The binder covered a face of the ribonuclease P protein component from Alphaproteobacteria where helices, strands and loops met, placing hydrophobic side chains among lysines and an arginine.

Target sequence: MKIIISLKKQHEFLRVKQQGKKLVTKSFIIQACPPLTEDVAVPRFGFIVTKKNGNAVCRNRIKRRFRALIQGYIKKDPHLPPLDYVIISRAGCIEEPFQDLAKMLEWAFKEYKTLFEKKLLKDDKDR

Starting binder, a 91-residue minibinder: NPVRELEEVLNEQKRLFEIVKNEGEPAEKEVKKRLKKSYKRAQEIGSHPELKPTYDEMASLLEDLLDEAKNEDFKFLVFDAITKAEIMGID

At the start, the binder's fourth helix and tail lay across target residues Q10, F13, L14, K17, I29, I48, T50, I88 and R90, while its third helix faced the target's K51 and K52. All structures and binding effects described here were computed, and none was checked by experiment.

## Candidate 1

The change T83->V, in the binder's fourth helix, was predicted to be advantageous. Threonine had rested against the target's K17, I48 and I88, and valine kept K17 and I88. The two are similar in shape, so the gain probably came from replacing a hydroxyl with a methyl group in largely nonpolar surroundings. This candidate became the current lead.

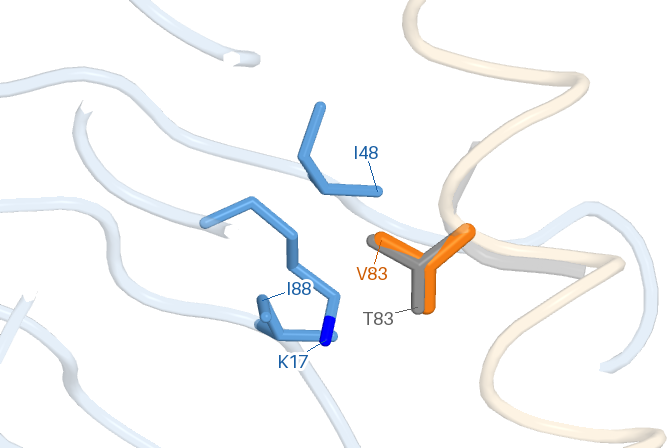
T83->V beside target K17, I48 and I88, with the old side chain gray, the new one orange and target residues blue. Each close-up shows one of several predicted models, with close polar atoms joined by dashes; the text counts only contacts that most of the models share.

## Candidate 2

S60->E, in the third helix, was predicted to be tolerated, leaving the current lead in place. Serine had only grazed the target's K51, and glutamate found no lasting partner, while binder I87 lost touch with target Q10. Adding an acid near a lysine did not guarantee a salt bridge.

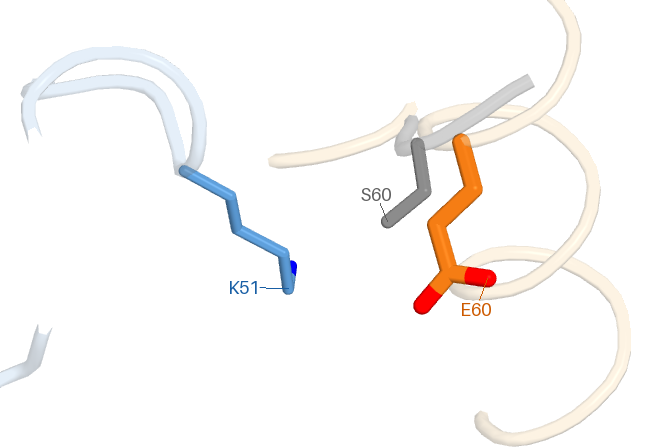
S60->E with target K51.

## Candidate 3

With D56->T, also in the third helix, the binder was less likely to bind, by the model. Aspartate had lain against the target's K51 and formed a salt bridge with it, which neutral threonine cannot do. The candidate's placement was too uncertain to describe new contacts, and it was dropped.

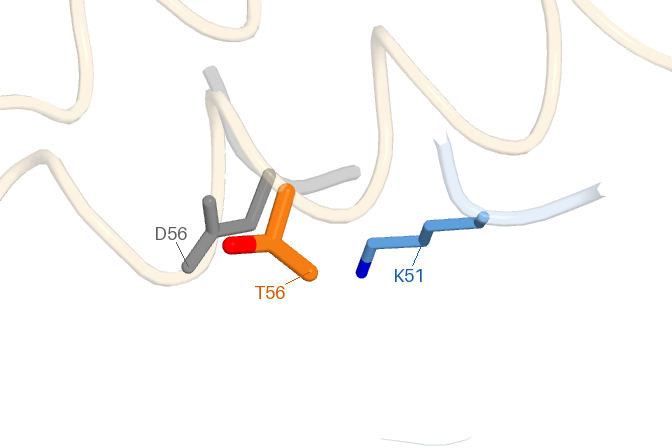
D56->T with target K51.

## Candidate 4

Further along that helix, D67->E was expected to hurt, and was not kept. Aspartate had made a salt bridge with the target's K52, whereas the glutamate version had no reliable modeled position. Since the charge was preserved, side-chain length may have mattered.

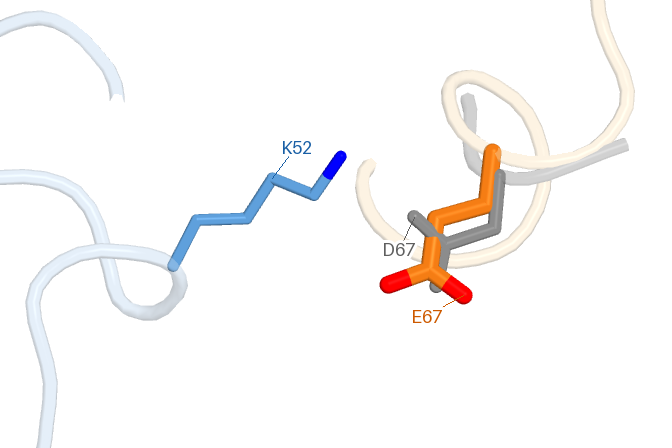
D67->E with target K52.

## Candidate 5

The predicted effect of I90->V, in the binder's tail, was strongly negative. Isoleucine had nestled against the target's Q10 and F13. Valine is just one carbon smaller, yet the model could no longer place the binder with confidence, suggesting a need for a close fit. The current lead stayed.

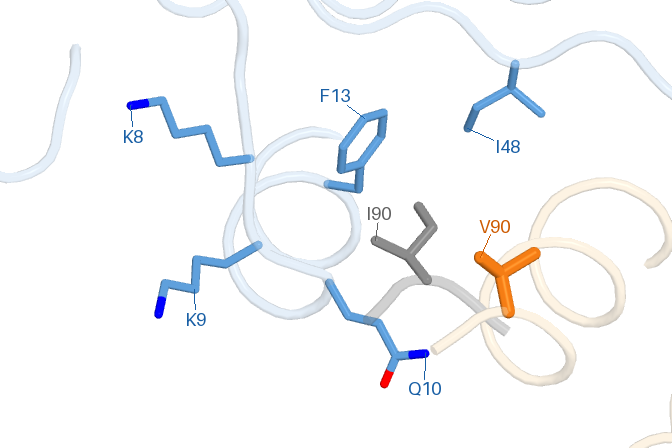
I90->V among target K8, K9, Q10, F13 and I48.

## Candidate 6

D56->S was predicted to be very damaging and was discarded. Like threonine, serine removed the charge that paired with the target's K51, and no dependable arrangement emerged. A hydroxyl appeared to be a poor substitute for the carboxylate.

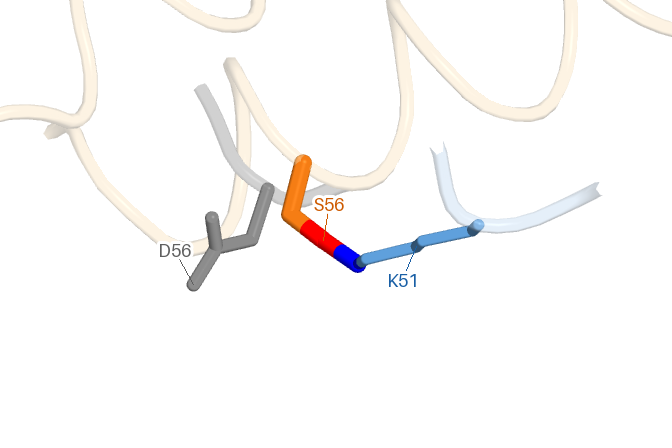
D56->S with target K51.

## Candidate 7

The candidate carrying I90->F was predicted to bind much more weakly and was set aside. An aromatic ring might seem a natural neighbor for the target's F13, but the binder's position became uncertain. Isoleucine's fit against target Q10 and F13 seemed to depend on shape as well as hydrophobicity.

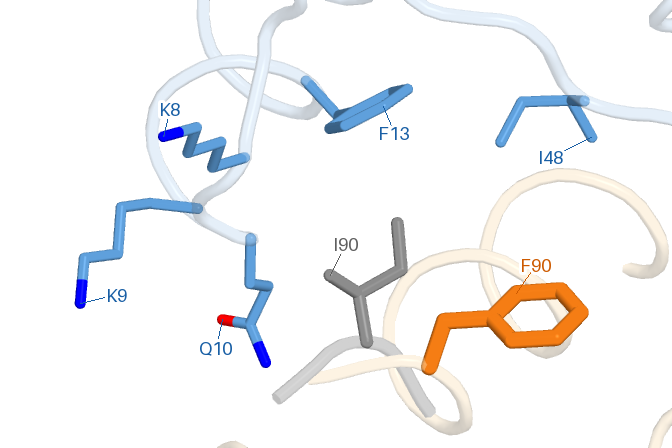
I90->F, laid onto the earlier design's pose, among target K8, K9, Q10, F13 and I48.

## Candidate 8

G89->L, at the end of the fourth helix, was expected to help greatly, and it joined V83 in the current lead. Glycine had no stable target contact, and leucine merely brushed target Q10.

More happened elsewhere. Binder A59 settled against target K51, binder E63 hydrogen-bonded to that lysine's backbone, and binder F79 reached target T50. Meanwhile, binder D56 stopped packing against K51 and binder E86 lost its salt bridge to it. Leucine's own contact hardly explains the gain. It favors helices far more than glycine does, so it may have steadied the helix end and adjusted how the binder sat.

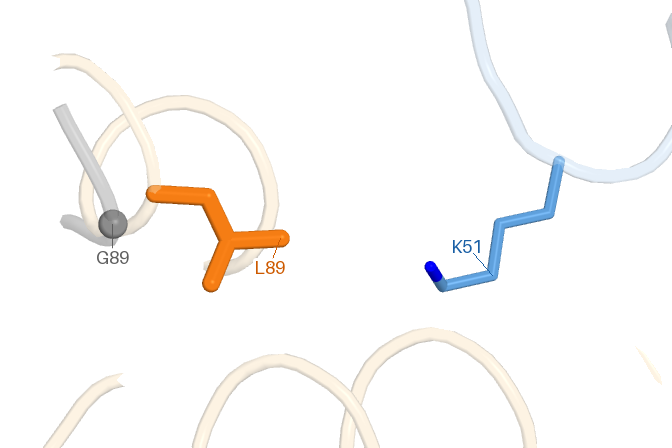
G89->L with target K51.

## Candidate 9

For E86->F, in the fourth helix, the predicted effect was strongly negative. Glutamate now only skimmed the target's I48, V49, T50 and K51, but replacing it left the complex without a trustworthy arrangement. The ring may have been too bulky, or the acid may still have complemented the positive surface. The change was not kept.

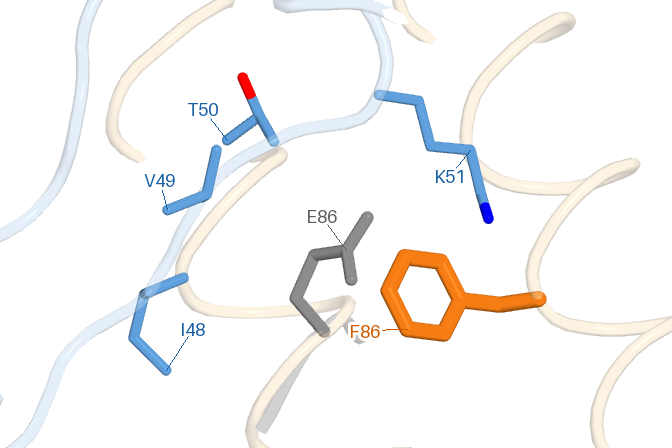
E86->F, laid onto the earlier design's pose, beside target I48, V49, T50 and K51.

## Candidate 10

I90->W made the binder far less likely to bind, by the model, and was discarded. In the current lead, this residue made a backbone hydrogen bond to target Q10 and lay against target F13. Tryptophan gave no confident placement, again consistent with a site selective for shape.

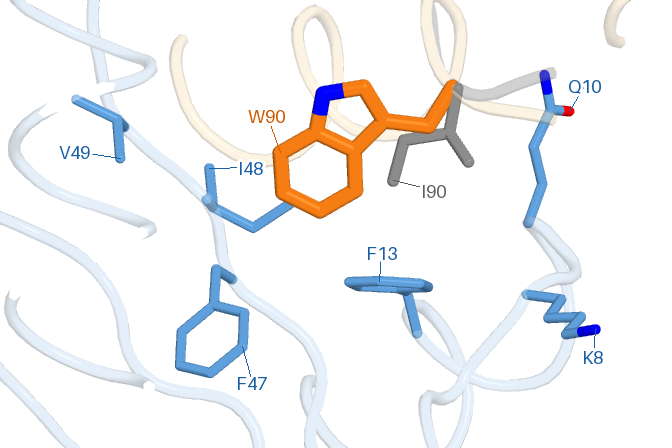
I90->W, laid onto the earlier design's pose, among target K8, Q10, F13, F47, I48 and V49.

## Candidate 11

V83->N was predicted to be highly damaging, so valine stayed. Asparagine touched the same target residues, K17 and I88, while binder F79 shifted from target T50 to target R90. The similar contacts do not explain the loss, but chemistry may: a polar amide is costly to bury without hydrogen-bond partners. That would also fit valine's advantage over threonine.

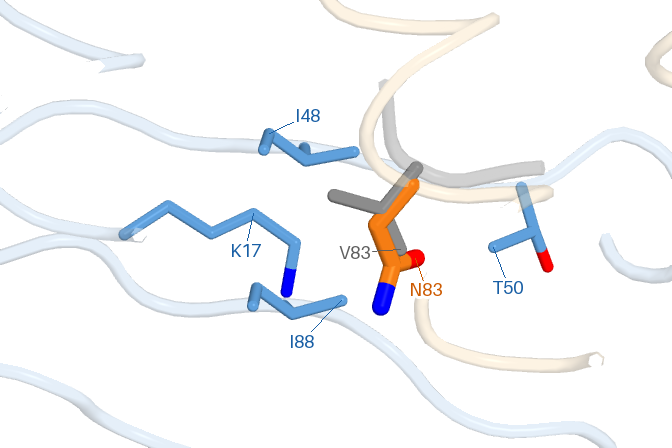
V83->N among target K17, I48, T50 and I88.

## Candidate 12

In the third helix, E63->S was expected to hurt badly and was dropped. Glutamate had hydrogen-bonded to the backbone of target K51 and K52 and leaned on K52. Serine, short and uncharged, probably could not replace those interactions, though the modeled complex was too uncertain to show this.

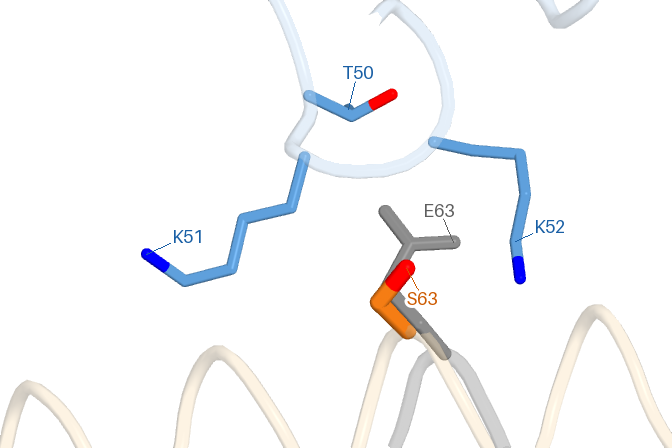
E63->S, laid onto the earlier design's pose, beside target T50, K51 and K52.

## Candidate 13

With D56->I, the binder was predicted to bind more weakly, and the current lead stood. Isoleucine made no persistent target contact in place of the salt bridge to target K51. Binder A59 and E63 also lost their hold on that lysine, although binder I87 gained target K17. Polar and hydrophobic replacements alike had fared worse, pointing to the charge as the useful feature.

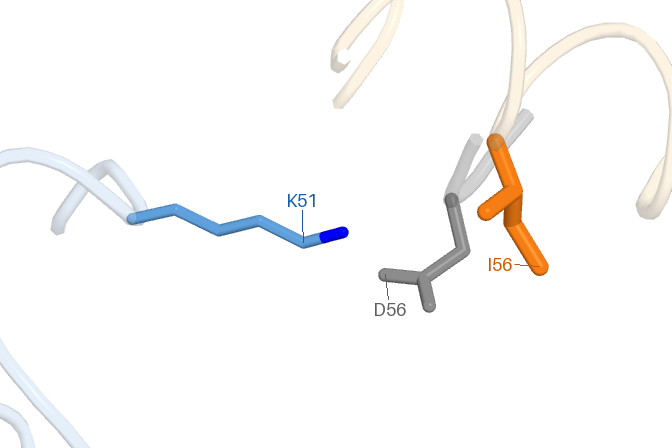
D56->I with target K51.

## Candidate 14

The predicted effect of E63->G was negative, and it was not adopted. Glycine gave up the side-chain hydrogen bonds and barely reached target K52. Binder E86 moved against target T50 and bonded to the K51 backbone, perhaps compensating in part and making the loss milder than with serine. Binder I87 also traded target Q10 for K17, and binder F79 left target T50.

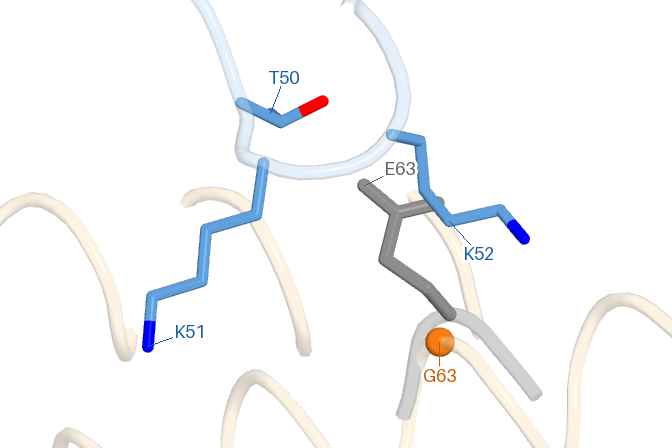
E63->G beside target T50, K51 and K52.

## Candidate 15

I90->R was predicted to bind far more weakly and was set aside. The arginine kept the backbone hydrogen bond to target Q10 and the contact with target F13, and added a hydrogen bond to the backbone of target F47. However, it brought a positive charge close to target K63. Repulsion may have compounded the loss of isoleucine's shape, which no tested replacement made up for.

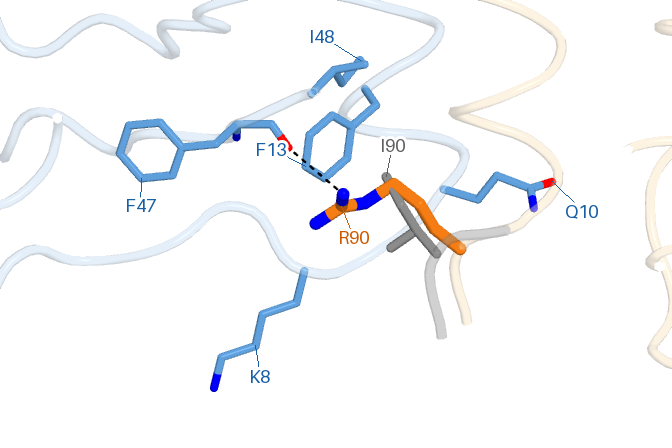
I90->R among target K8, Q10, F13, F47 and I48.

## Candidate 16

M88->L, late in the fourth helix, was predicted to be damaging, so methionine remained. The backbone hydrogen bond to target Q10 survived, but packing against target L14 disappeared. Methionine's longer, flexible chain presumably reached a surface that branched leucine could not.

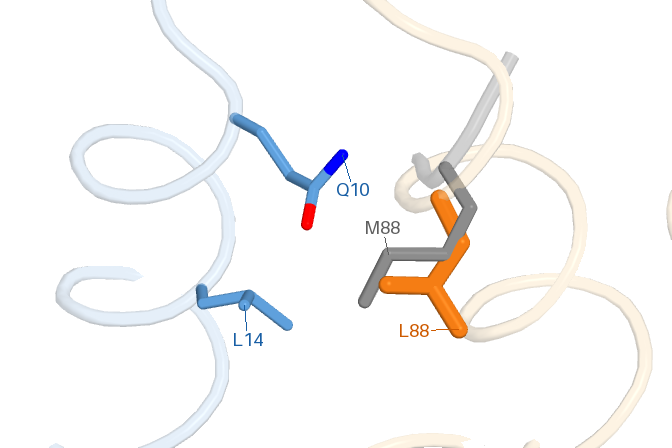
M88->L with target Q10 and L14.

## Candidate 17

S47->E, in a binder loop, had an essentially neutral predicted effect and was not carried forward. Serine's hydrogen bond to target Q10 gave way to glancing contacts with target Q10, H11 and L14. That bond therefore seemed dispensable, or was offset by the new contacts.

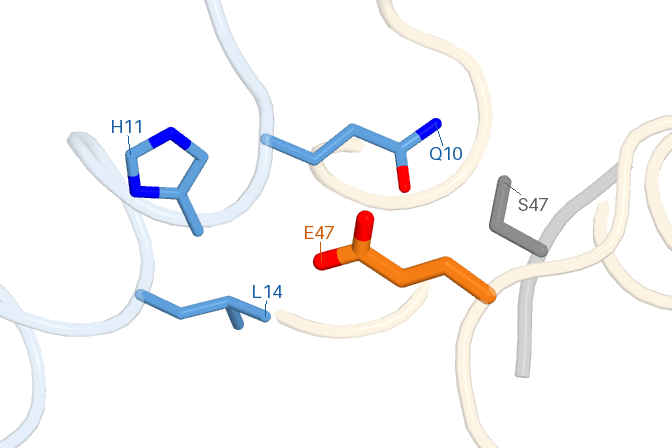
S47->E beside target Q10, H11 and L14.

## Candidate 18

With K84->F, in the fourth helix, the binder was predicted to bind more tightly, and this became the current lead. Lysine had no steady partner, whereas phenylalanine packed against target L14. Binder Q43 also reached L14, binder I87 moved its packing from target Q10 to K17, and binder M88 packed on Q10. Binder E63 lost its bond to the target's K51 backbone. Covering the hydrophobic leucine probably helped, as may removing a positive charge near target K17.

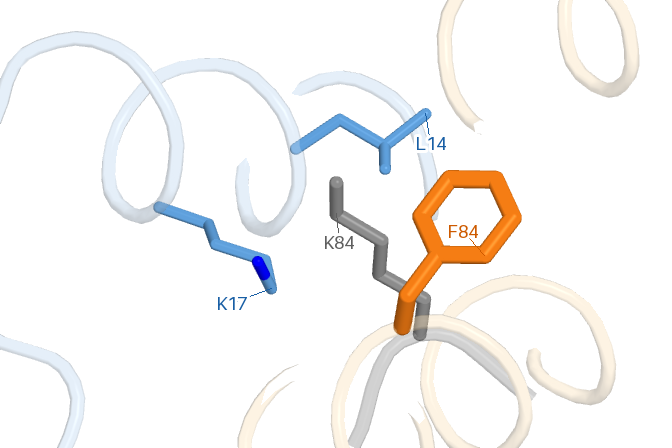
K84->F with target L14 and K17.

## Candidate 19

F76->T, earlier in the fourth helix, was predicted to be tolerated, and the current lead was retained. Phenylalanine had covered the target's V24, I29 and R90, while threonine made no lasting contact. Binder Y39 gained a hydrogen bond to target K17, and binder E86 and I87 packed on target I48 and Q10, respectively. Binder Q43 and M88 lost their packing on target L14 and Q10. These shifts may have balanced out, or the ring may have contributed less than its contacts suggested.

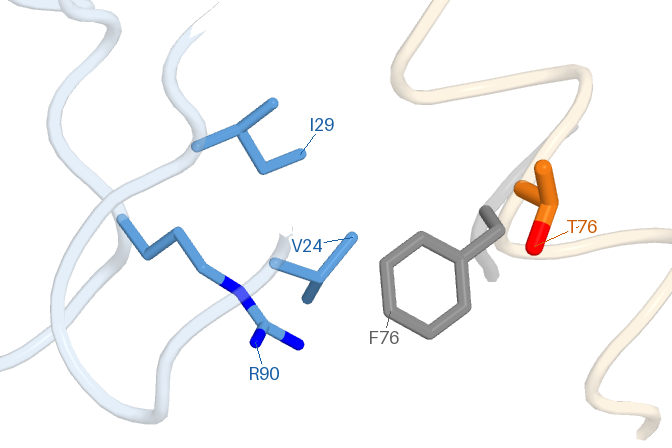
F76->T beside target V24, I29 and R90.

## What the predictions favor

The best design combined T83->V, G89->L and K84->F. It was predicted to bind much more tightly than the starting binder, with a confidently modeled interface.

Final sequence: NPVRELEEVLNEQKRLFEIVKNEGEPAEKEVKKRLKKSYKRAQEIGSHPELKPTYDEMASLLEDLLDEAKNEDFKFLVFDAIVFAEIMLID

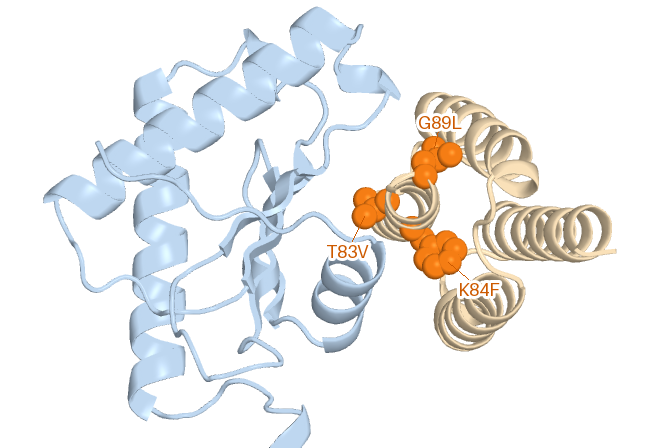
The final complex, with the target pale blue, the binder pale orange and side chains that differ from the start as orange spheres.

The predictions favored a closely fitted hydrophobic face on the binder's fourth helix and tail: V83 against target K17 and I88, F84 and M88 over target L14, and I90 against target Q10 and F13. Leucine was preferred to glycine at binder position 89, possibly for helix stability. Binder F79, I82 and I87 completed this face, and binder E72 and D80 paired with target R90 and K17, but none of these was varied.

Opposite target T50, K51 and K52, the predictions favored acids, specifically binder D56, E63 and D67. Binder positions 47, 60 and 76 accepted the substitutions tried. The changes to avoid were removing the acids at 56 and 63, lengthening the one at 67, and placing a polar group at 83, a ring at 86 or leucine at 88. At binder position 90, smaller, aromatic and positively charged replacements were all strongly disfavored.